# Sequence changes at an antibody interface with the Clostridiaceae prohead protease

The target was the prohead protease from Clostridiaceae, possibly a single domain of it: MIMREKLKKDLFDKRITDIVANRIYLIHVPEGEECGDIYIEYMFYNKSKTDYSSNRALYRKHYIQIDIFSIGDFTDLENALEEVLQEKGYCDIESVDGFEEKTKLYTLKYRCTYKERLNA

The starting antibody Fv, with residues numbered sequentially along each chain, was: VH: QVQLKQSGPGLVQPSQSLSITCTVSGFSLTKYAVHWVRQSPGKGLEWLGVIVLLNDTSYNTPFTSRLSINKDNSKSQVFFKMNSLQSNDTAIYYCARLGGYGESGLGYWGQGTLVTVSA VL: DILLTQSPVILSVSPGERVSFSCRASQSVFDFLHWYQQRTNGSPRLLIKYASELVDGIPSRFSGSGSGTDFTLSINSVESEDIADYYCQQDFSAVWTFGAGTKLELK

The two are predicted to dock like this:
């Protein structure tokens, strides 16, 4: 499974989609689409090979950013997203609150990692 | 017990609006989204849209210009309105809810409202 | 939109026979594929969620399998109460879609 497809699959959990009305976008909202009151953007900002044995990497570590945008409260989505990420094996989960002046939206920006085992 | 009960008109003239009320019991509209699905001879089962916990909506593409879903959490009611009906909008209209928190699949359905658009 | 193609259009069987319903997605929906039964004059009834998970209260003669693009609903011994239309549905996209259905009838 391609990692971008796995992340999309994990984010399409009904705990999340019932809050964001299926508004989950790779990188940014497509031009002309309505964002609603609360939505998610996700992206990959790095990847690296790790955990070598016999000069071959055993894992590929993916570095992921998941951003919540909201006109106000995002507590329920915050709780749902963290629950899903922990359940699905994502690690190093951190977040930062913010506010985006151009759109007047509150933001909660997550960073996390996922280690994909490479075939022998 | 979870129930979704539907009301609304059965016969509608062309170019008029359709209004259906889905009254829910056994759960809170602050905890569950409500989906709308119709079933017609021409297109079978067709997902129309959803209203979610914070009153946001998402609509199937052909309906974005004429469909409006709203709700009143305190009255446990969801309001479906579709404008500019034509004969191919003749269908049974359903409101529905997922089977449980975090679960996929529409596990609870209203009884359906048959809407006939006269030719 | 993700197109779901169900086949055959009609299945004719005798009671006690095993039957299978096919659903094929135009692109991968992983296991976000659900099966419904609809009897004459009834609302749809959820049978199987996530391709293979039997819903509480559904008889164990129903089972589901598949992932990605190819999915199967099976009844291992058809009973007369199983005469109905059967639909698959995906929710791996912003717009949810249903298959056109397969009618199960008695020979």
């Amino acid at each position: 499974m391609i990692m971008r497809e796995k992340l999309k699959k994990d984010l399409f959990d009904k705990r999340i989609t019932d809050i964001v009305a299926n508004r989950i976008y790779l990188i940014h909202v497509p031009e002309g689409e309505e964002c609603g009151d609360i939505y998610i953007e996700y992206m990959f900002y790095n990847k690296s090979k790790t955990d070598y044995s016999s000069n071959r990497a055993l894992y590929r570590k993916h570095y992921i950013q998941i951003d919540i945008f909201s006109i106000g409260d995002f507590t329920d989505l915050e709780n749902a997203l963290e629950e899903v990420l922990q359940e699905k094996g994502y690690c190093d989960i951190e977040s930062v609150d913010g506010f985006e002046e151009k759109t007047k939206l509150y933001t909660l920006k997550y960073r996390c990692t996922y280690k994909e085992r490479l075939n022998a | 017990q979870v129930q979704l009960k539907q009301s609304g008109p059965g016969l509608v003239q062309p170019s008029q609006s359709l209004s259906i009320t889905c009254t829910v019991s056994g759960f809170s509209l602050t905890k569950y989204a409500v989906h709308w699905v119709r079933q017609s001879p021409g297109k079978g089962l067709e997902w129309l849209g959803v209203i979610v916990l914070l009153n946001d909506t998402s609509y199937n593409t052909p309906f974005t210009s004429r469909l409006s879903i709203n709700k009143d959490n305190s009255k446990s009611q969801v309001f479906f309105k579709m404008n500019s009906l034509q004969s191919n909008d003749t269908a049974i209209y359903y409101c529905a809810r997922l089977g449980g928190y975090g679960e996929s699949g529409l596990g609870y359905w209203g009884q359906g409202t048959l809407v006939t658009v006269s030719a | 939109d993700i197109l779901l193609t169900q086949s055959p259009v009609i299945l004719s069987v005798s009671p006690g026979e095993r039957v299978s319903f096919s659903c094929r997605a135009s692109q991968s929906v992983f296991d976000f594929l659900h099966w419904y039964q609809q009897r004459t004059n009834g609302s749809p009834r959820l049978l199987i969620k996530y391709a293979s998970e039997l819903v509480d209260g559904i008889p164990s003669r129903f089972s589901g399998s598949g992932s990605g693009t190819d999915f199967t609903l099976s009844i291992n011994s058809v009973e007369s109460e199983d005469i109905a239309d059967y639909y698959c549905q995906q929710d791996f996209s912003a717009v949810w879609t249903f298959g056109a259905g397969t009618k199960l009838e008695l020979k």

All structures and outcomes described here were computed by models, and none was measured in an experiment.

## 1. Heavy p.Tyr101Asp

The first design carried one mutation, heavy p.Tyr101Asp in CDR-H3. It was predicted to be strongly deleterious, so the starting antibody remained the template. Heavy Tyr101 had rested against target Arg15. No reliable placement was obtained for Asp101, so its contacts are unknown. An acidic residue might have been expected to pair with Arg15; the result suggests that losing the large aromatic side chain mattered more.

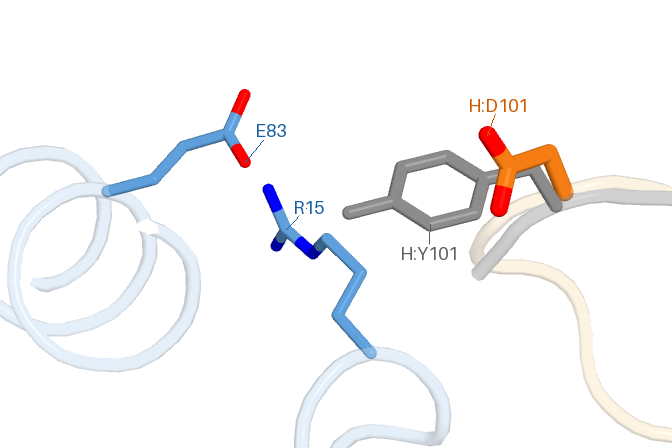
Heavy p.Tyr101Asp laid onto the earlier pose, with the old side chain in gray, the new one in orange and target residues Arg15 and Glu83 in blue. In every panel, a dashed line is a polar contact in that particular model; the text counts only contacts that most of the models share.

## 2. Heavy p.Gly102Asp, heavy p.Ser104Glu and light p.Phe32Ile

This design combined two acidic substitutions in CDR-H3, heavy p.Gly102Asp and p.Ser104Glu, with light p.Phe32Ile in CDR-L1. Together they were predicted to weaken binding greatly, and the template was kept. Before mutation, heavy Gly102 made only slight contact with target Asp13, Lys14 and Arg15, heavy Ser104 lay against Lys14, and light Phe32 covered Lys9 and Phe12. None of the new side chains could be placed reliably. Loss of the aromatic ring at light 32 may have contributed, but the three effects cannot be separated.

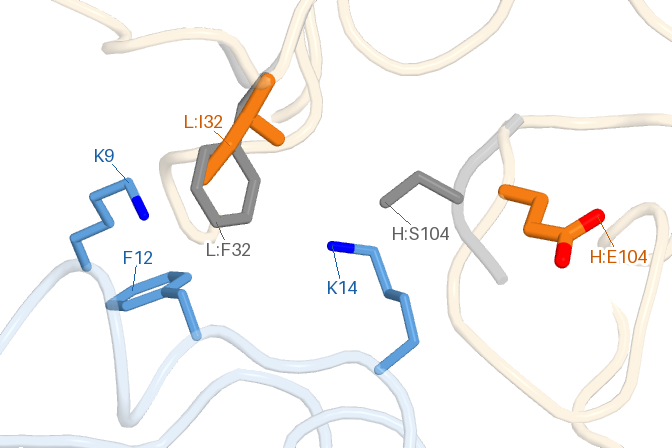
Light p.Phe32Ile and heavy p.Ser104Glu laid onto the earlier pose, with target residues Lys9, Phe12 and Lys14.

## 3. Heavy p.Leu54Arg

A single mutation in CDR-H2, heavy p.Leu54Arg, was predicted to be beneficial, and the resulting design became the template. Leu54 had made only marginal contact with target Asp37 and Ile38. Arg54 packed against Ile38, formed a side-chain hydrogen bond to the backbone of Asp73 and made a salt bridge with Asp76. Elsewhere, heavy Ser104 gained a hydrogen bond to Lys14. The likely reason for the improvement is charge: a basic side chain suits an acidic part of the target, where leucine had nothing to offer Asp76.

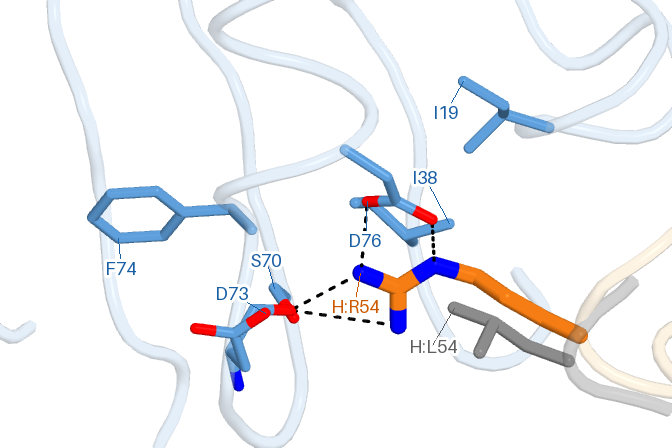
Heavy p.Leu54Arg, with target residues Ile19, Ile38, Ser70, Asp73, Phe74 and Asp76.

## 4. Heavy p.Arg54Tyr, heavy p.Thr57Pro and light p.Ser93Gln

Here heavy p.Arg54Tyr and p.Thr57Pro, both in CDR-H2, were joined by light p.Ser93Gln in CDR-L3. The combination was predicted to be strongly deleterious, leaving Arg54 in the template. Tyr54 packed on target Ile19 and Ile38 and kept the hydrogen bond to the backbone of Asp73, but the salt bridge with Asp76 was gone. Heavy Pro57 retained the backbone hydrogen bond to Arg23 that Thr57 had made, while light Gln93 lost the slight contacts of Ser93 with Phe12 and Asn22.

Other contacts shifted too. Heavy Val52 reached Ile19 and heavy Tyr101 bonded to Glu83, whereas heavy Ser104 lost its bond to Lys14 and light Ala94 its backbone bond to Asn22. The missing positive charge at heavy 54 is a plausible cause, though not an isolated one.

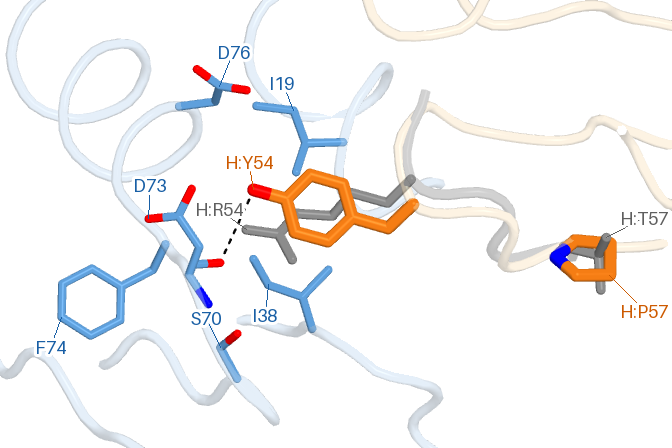
Heavy p.Arg54Tyr and p.Thr57Pro, with target residues Ile19, Ile38, Ser70, Asp73, Phe74 and Asp76.

## 5. Heavy p.Ser58Thr and heavy p.Gly102His

Heavy p.Ser58Thr in CDR-H2 and heavy p.Gly102His in CDR-H3 were predicted to be neutral as a pair, and neither was carried forward. Thr58 kept the packing of Ser58 on target Ala21 and added a side-chain hydrogen bond to that residue's backbone. His102 packed on Arg15, where Gly102 had made only slight contact. Heavy Asp56 also gained a salt bridge with Arg23, and light Ala94 packed on Asn22. Against this, heavy Tyr101 no longer packed on Arg15, nor light Asp91 on Lys14. The gains and losses may simply have offset one another.

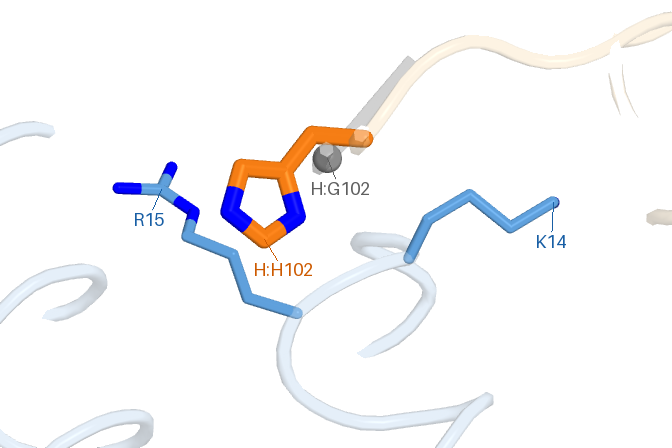
Heavy p.Gly102His, with target residues Lys14 and Arg15.

## 6. Heavy p.Asp56Arg

Reversing a charge in CDR-H2, heavy p.Asp56Arg was predicted to weaken binding greatly; the template was unchanged. Asp56 had packed on target Gly36 and Asp37 and bonded through its side chain to the backbone of Asp37, despite the like charge of that residue. Arg56 formed a salt bridge with Asp37, packed on Ile19, Asp37 and Ile38, and bonded to the backbone of Ile19.

These new contacts look favorable and do not explain the poor result. One visible cost was at neighboring heavy Arg54, which gained a salt bridge with Asp73 but lost its packing on Ile38 and its bond to the Asp73 backbone.

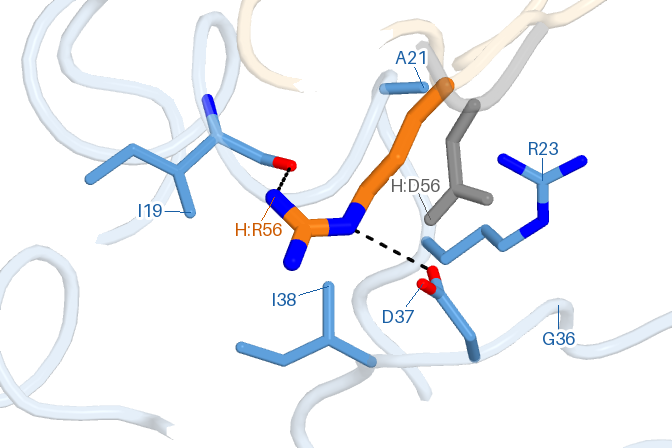
Heavy p.Asp56Arg, with target residues Ile19, Ala21, Arg23, Gly36, Asp37 and Ile38.

## 7. Heavy p.Leu98Tyr and light p.Phe92His

The next design paired heavy p.Leu98Tyr in CDR-H3 with light p.Phe92His in CDR-L3. It was predicted to be strongly deleterious and was not carried forward. In the template, heavy Leu98 packed on target Lys14, and light Phe92 lay against Lys8 and Lys9. Neither replacement was placed with confidence. Both mutations put a more polar side chain where a hydrophobic one had been, which may have been unfavorable, but the design does not show which position was responsible.

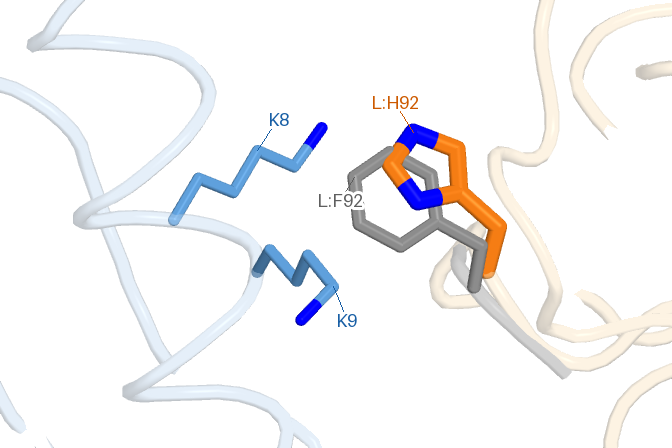
Light p.Phe92His laid onto the earlier pose, with target residues Lys8 and Lys9.

## 8. Heavy p.Val52Tyr, heavy p.Arg54Tyr and light p.Ser93Gly

Two tyrosines in CDR-H2, heavy p.Val52Tyr and p.Arg54Tyr, were combined with light p.Ser93Gly in CDR-L3. The design was predicted to bind far more weakly than the template, which was retained. Tyr52 packed on target Asp18 and Ala21, just as Val52 had. Tyr54 packed on and bonded to Asp76, but lost the salt bridge there, the packing on Ile38 and the bond to the Asp73 backbone. Light Gly93 kept no steady contact.

New salt bridges joined heavy Asp56 to Arg23 and light Asp31 to Lys9, yet Asp56 lost its bond to the backbone of Asp37, and heavy Leu53 its backbone pairing with Asp18. Loss of the charge at heavy 54 again offers a reasonable, unproven explanation.

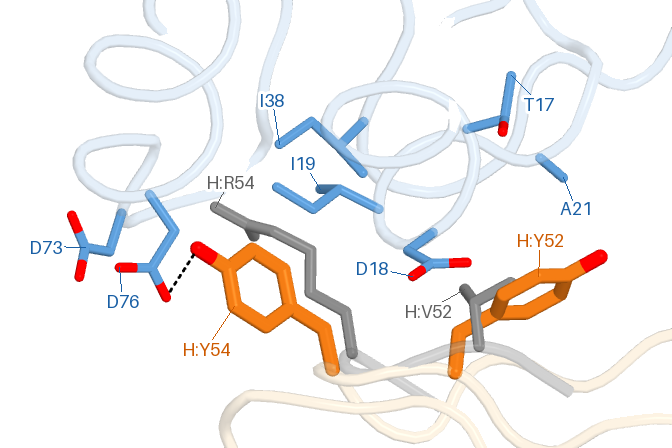
Heavy p.Arg54Tyr and p.Val52Tyr, with target residues Thr17, Asp18, Ile19, Ala21, Ile38, Asp73 and Asp76.

## 9. Heavy p.Gly99Ser, light p.Phe30His and light p.Glu53Gln

This design held heavy p.Gly99Ser in CDR-H3, light p.Phe30His in CDR-L1 and light p.Glu53Gln in CDR-L2. As a set they were predicted to be beneficial, and all three entered the template. Only position 30 touched the target: Phe30 had packed on Met1, Glu5 and Lys9, and His30 kept Met1 and Lys9. Heavy 99 and light 53 made no steady contact before or after mutation. The contacts therefore do not explain the gain, and it cannot be assigned to any one mutation.

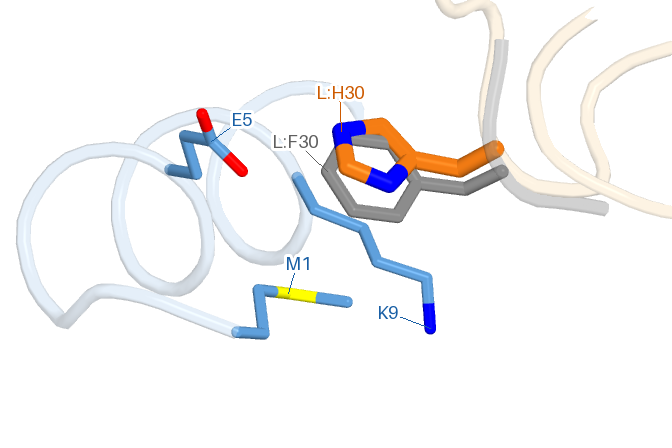
Light p.Phe30His, with target residues Met1, Glu5 and Lys9.

## 10. Heavy p.Ala33His, heavy p.Val52Met and heavy p.Ser58Tyr

Three larger side chains were introduced together: heavy p.Ala33His in CDR-H1, and heavy p.Val52Met and p.Ser58Tyr in CDR-H2. The prediction was strongly deleterious, and the template stood. Ala33 had made slight contact with target Asp18, Val52 had packed on Asp18 and Ala21, and Ser58 on Ala21. No dependable positions were found for the replacements. Added bulk at this close-fitting surface may have been the problem, though the responsible residue is unknown.

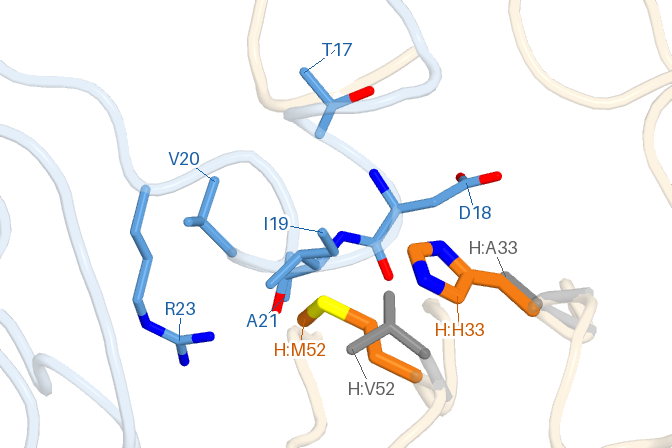
Heavy p.Val52Met and p.Ala33His laid onto the earlier pose, with target residues Thr17, Asp18, Ile19, Val20, Ala21 and Arg23.

## 11. Heavy p.Arg54Tyr

Tested alone, heavy p.Arg54Tyr was predicted to be strongly deleterious, and Arg54 stayed in the template. Tyr54 packed on target Ile19, Ile38 and Asp76 and hydrogen-bonded to Asp76. It lost the salt bridge with Asp76 and the bond to the Asp73 backbone. Heavy Ser58 exchanged its packing on Ala21 for a bond to Asn22, and light Phe32 and Phe92 both came away from Phe12. With no other mutation present, the result supports the inference that a positive charge is preferred here over an aromatic ring.

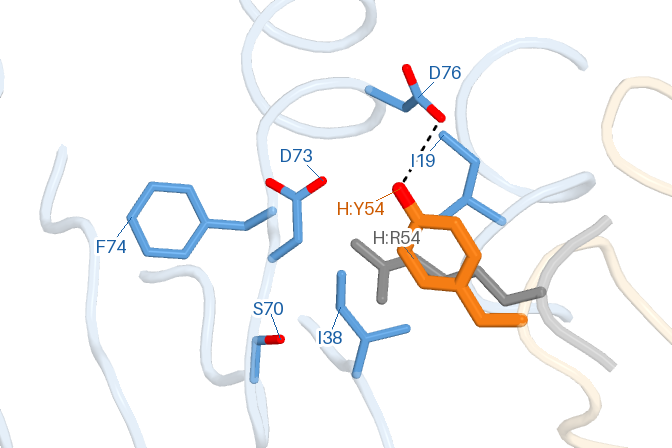
Heavy p.Arg54Tyr, with target residues Ile19, Ile38, Ser70, Asp73, Phe74 and Asp76.

## 12. Heavy p.Leu53Arg, heavy p.Arg54Pro and heavy p.Glu103Ala

Heavy p.Leu53Arg and p.Arg54Pro altered adjacent CDR-H2 residues, and heavy p.Glu103Ala altered CDR-H3. Their combined effect was predicted to be a large loss of binding, so the template did not change. Leu53 had packed on target Asp18 and paired with it backbone to backbone, Arg54 had made its contacts with Ile38, Asp73 and Asp76, and Glu103 had only grazed Lys14. The new side chains had no trustworthy placement. Proline cannot supply the charge that Arg54 offered Asp76, which may account for part of the loss.

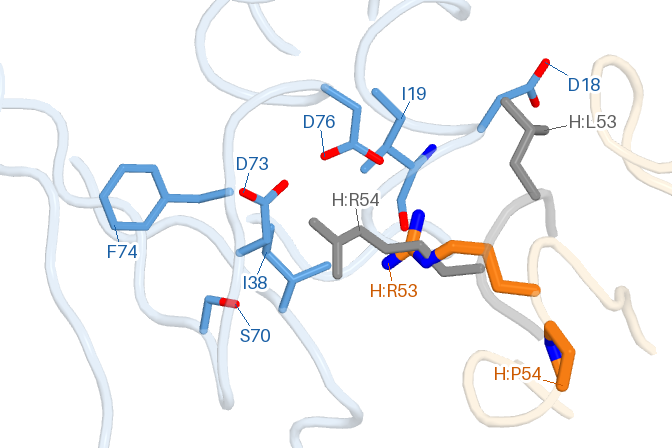
Heavy p.Arg54Pro and p.Leu53Arg laid onto the earlier pose, with target residues Asp18, Ile19, Ile38, Ser70, Asp73, Phe74 and Asp76.

## 13. Heavy p.Asp56Asn, heavy p.Thr57Asp and light p.Phe32Thr

Heavy p.Asp56Asn and p.Thr57Asp in CDR-H2 were combined with light p.Phe32Thr in CDR-L1. This design was predicted to be strongly deleterious and was set aside. Asn56 packed on target Arg23 and bonded to the backbones of Asp37 and Ile38, while Asp57 kept the backbone bond to Arg23 and added a salt bridge with it. Light Thr32, by contrast, had no steady contact where Phe32 had covered Lys9 and Phe12, and light Phe92 lost its packing on Lys8 and Phe12. The smaller, more polar threonine is a likely contributor, but the mutations were not tested separately.

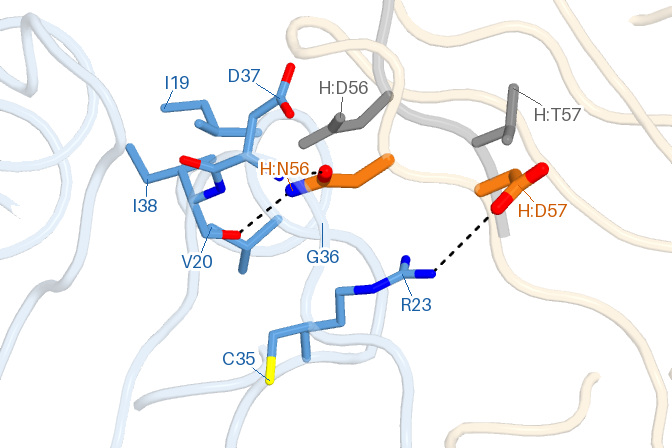
Heavy p.Asp56Asn and p.Thr57Asp, with target residues Ile19, Val20, Arg23, Cys35, Gly36, Asp37 and Ile38.

## 14. Light p.Phe92Leu and light p.Ala94Arg

Two CDR-L3 mutations, light p.Phe92Leu and p.Ala94Arg, were together predicted to strengthen binding, and both were carried into the template. Leu92 kept the packing on target Phe12, gave up that on Lys8 and Lys9, and made a backbone hydrogen bond to Lys8. Arg94 preserved the backbone bond of Ala94 to Asn22, packed on Asn22 and formed a salt bridge with Glu33. Heavy Asp56 also paired with Arg23, and heavy Ser58 bonded to the backbone of Ala21. The new charge pairing with Glu33 plausibly helped, but the two mutations were not separated.

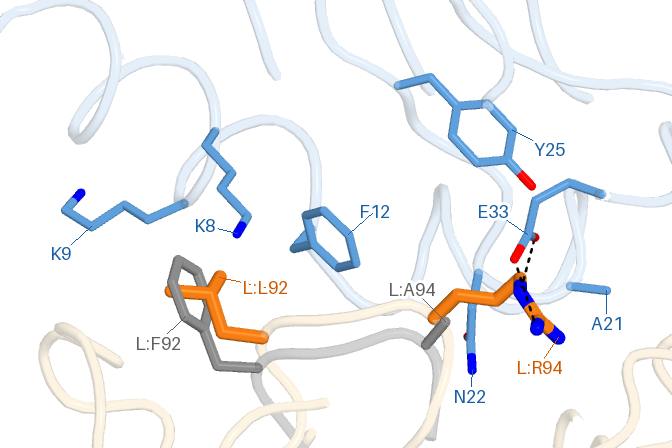
Light p.Phe92Leu and p.Ala94Arg, with target residues Lys8, Lys9, Phe12, Ala21, Asn22, Tyr25 and Glu33.

## The final design

The last template was the best design overall, and was predicted to be far better than the starting antibody. It carried heavy p.Leu54Arg and p.Gly99Ser, and light p.Phe30His, p.Glu53Gln, p.Phe92Leu and p.Ala94Arg: VH: QVQLKQSGPGLVQPSQSLSITCTVSGFSLTKYAVHWVRQSPGKGLEWLGVIVLRNDTSYNTPFTSRLSINKDNSKSQVFFKMNSLQSNDTAIYYCARLSGYGESGLGYWGQGTLVTVSA VL: DILLTQSPVILSVSPGERVSFSCRASQSVHDFLHWYQQRTNGSPRLLIKYASQLVDGIPSRFSGSGSGTDFTLSINSVESEDIADYYCQQDLSRVWTFGAGTKLELK

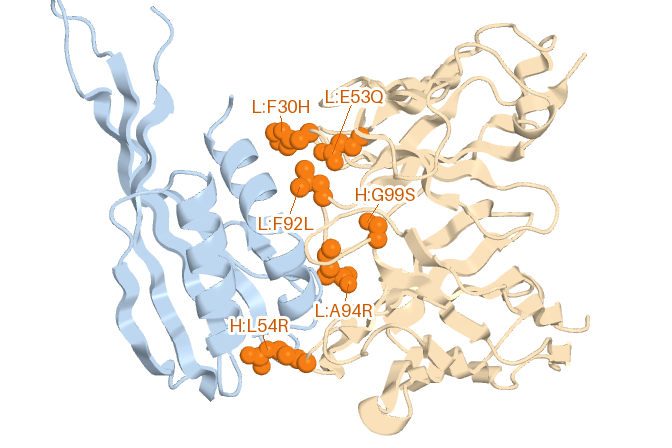
The whole final complex, with the target in pale blue, the binder in pale orange and the side chains that differ from the start as orange spheres.

## What this target wants from a binder

The predictions most clearly favored arginine at heavy 54, facing target Ile38, Asp73 and Asp76. It improved on leucine, and tyrosine was much worse even when tested alone. At heavy 56 they favored aspartate over arginine, although the contacts did not fully show why; asparagine was tried only in a failing combination. Heavy 101 favored tyrosine over aspartate, even though its packing on Arg15 was lost in one neutral design.

Other lessons are less certain because mutations were grouped. Phenylalanine at light 32, against Lys9 and Phe12, appears worth keeping, as both designs that replaced it fared badly. Small residues at heavy 33, 52 and 58 seem prudent beside Asp18 and Ala21, although threonine at 58 was tolerated in a neutral pair. Leucine at light 92 and arginine at light 94, near Phe12 and Glu33, were favored together, as was the set containing histidine at light 30.

Overall, the predictions favored basic side chains opposite the target's acidic residues, and hydrophobic or aromatic ones over Phe12 and the neighboring lysines. They advised against giving up the charge at heavy 54, and against assuming that a new salt bridge guarantees a better design.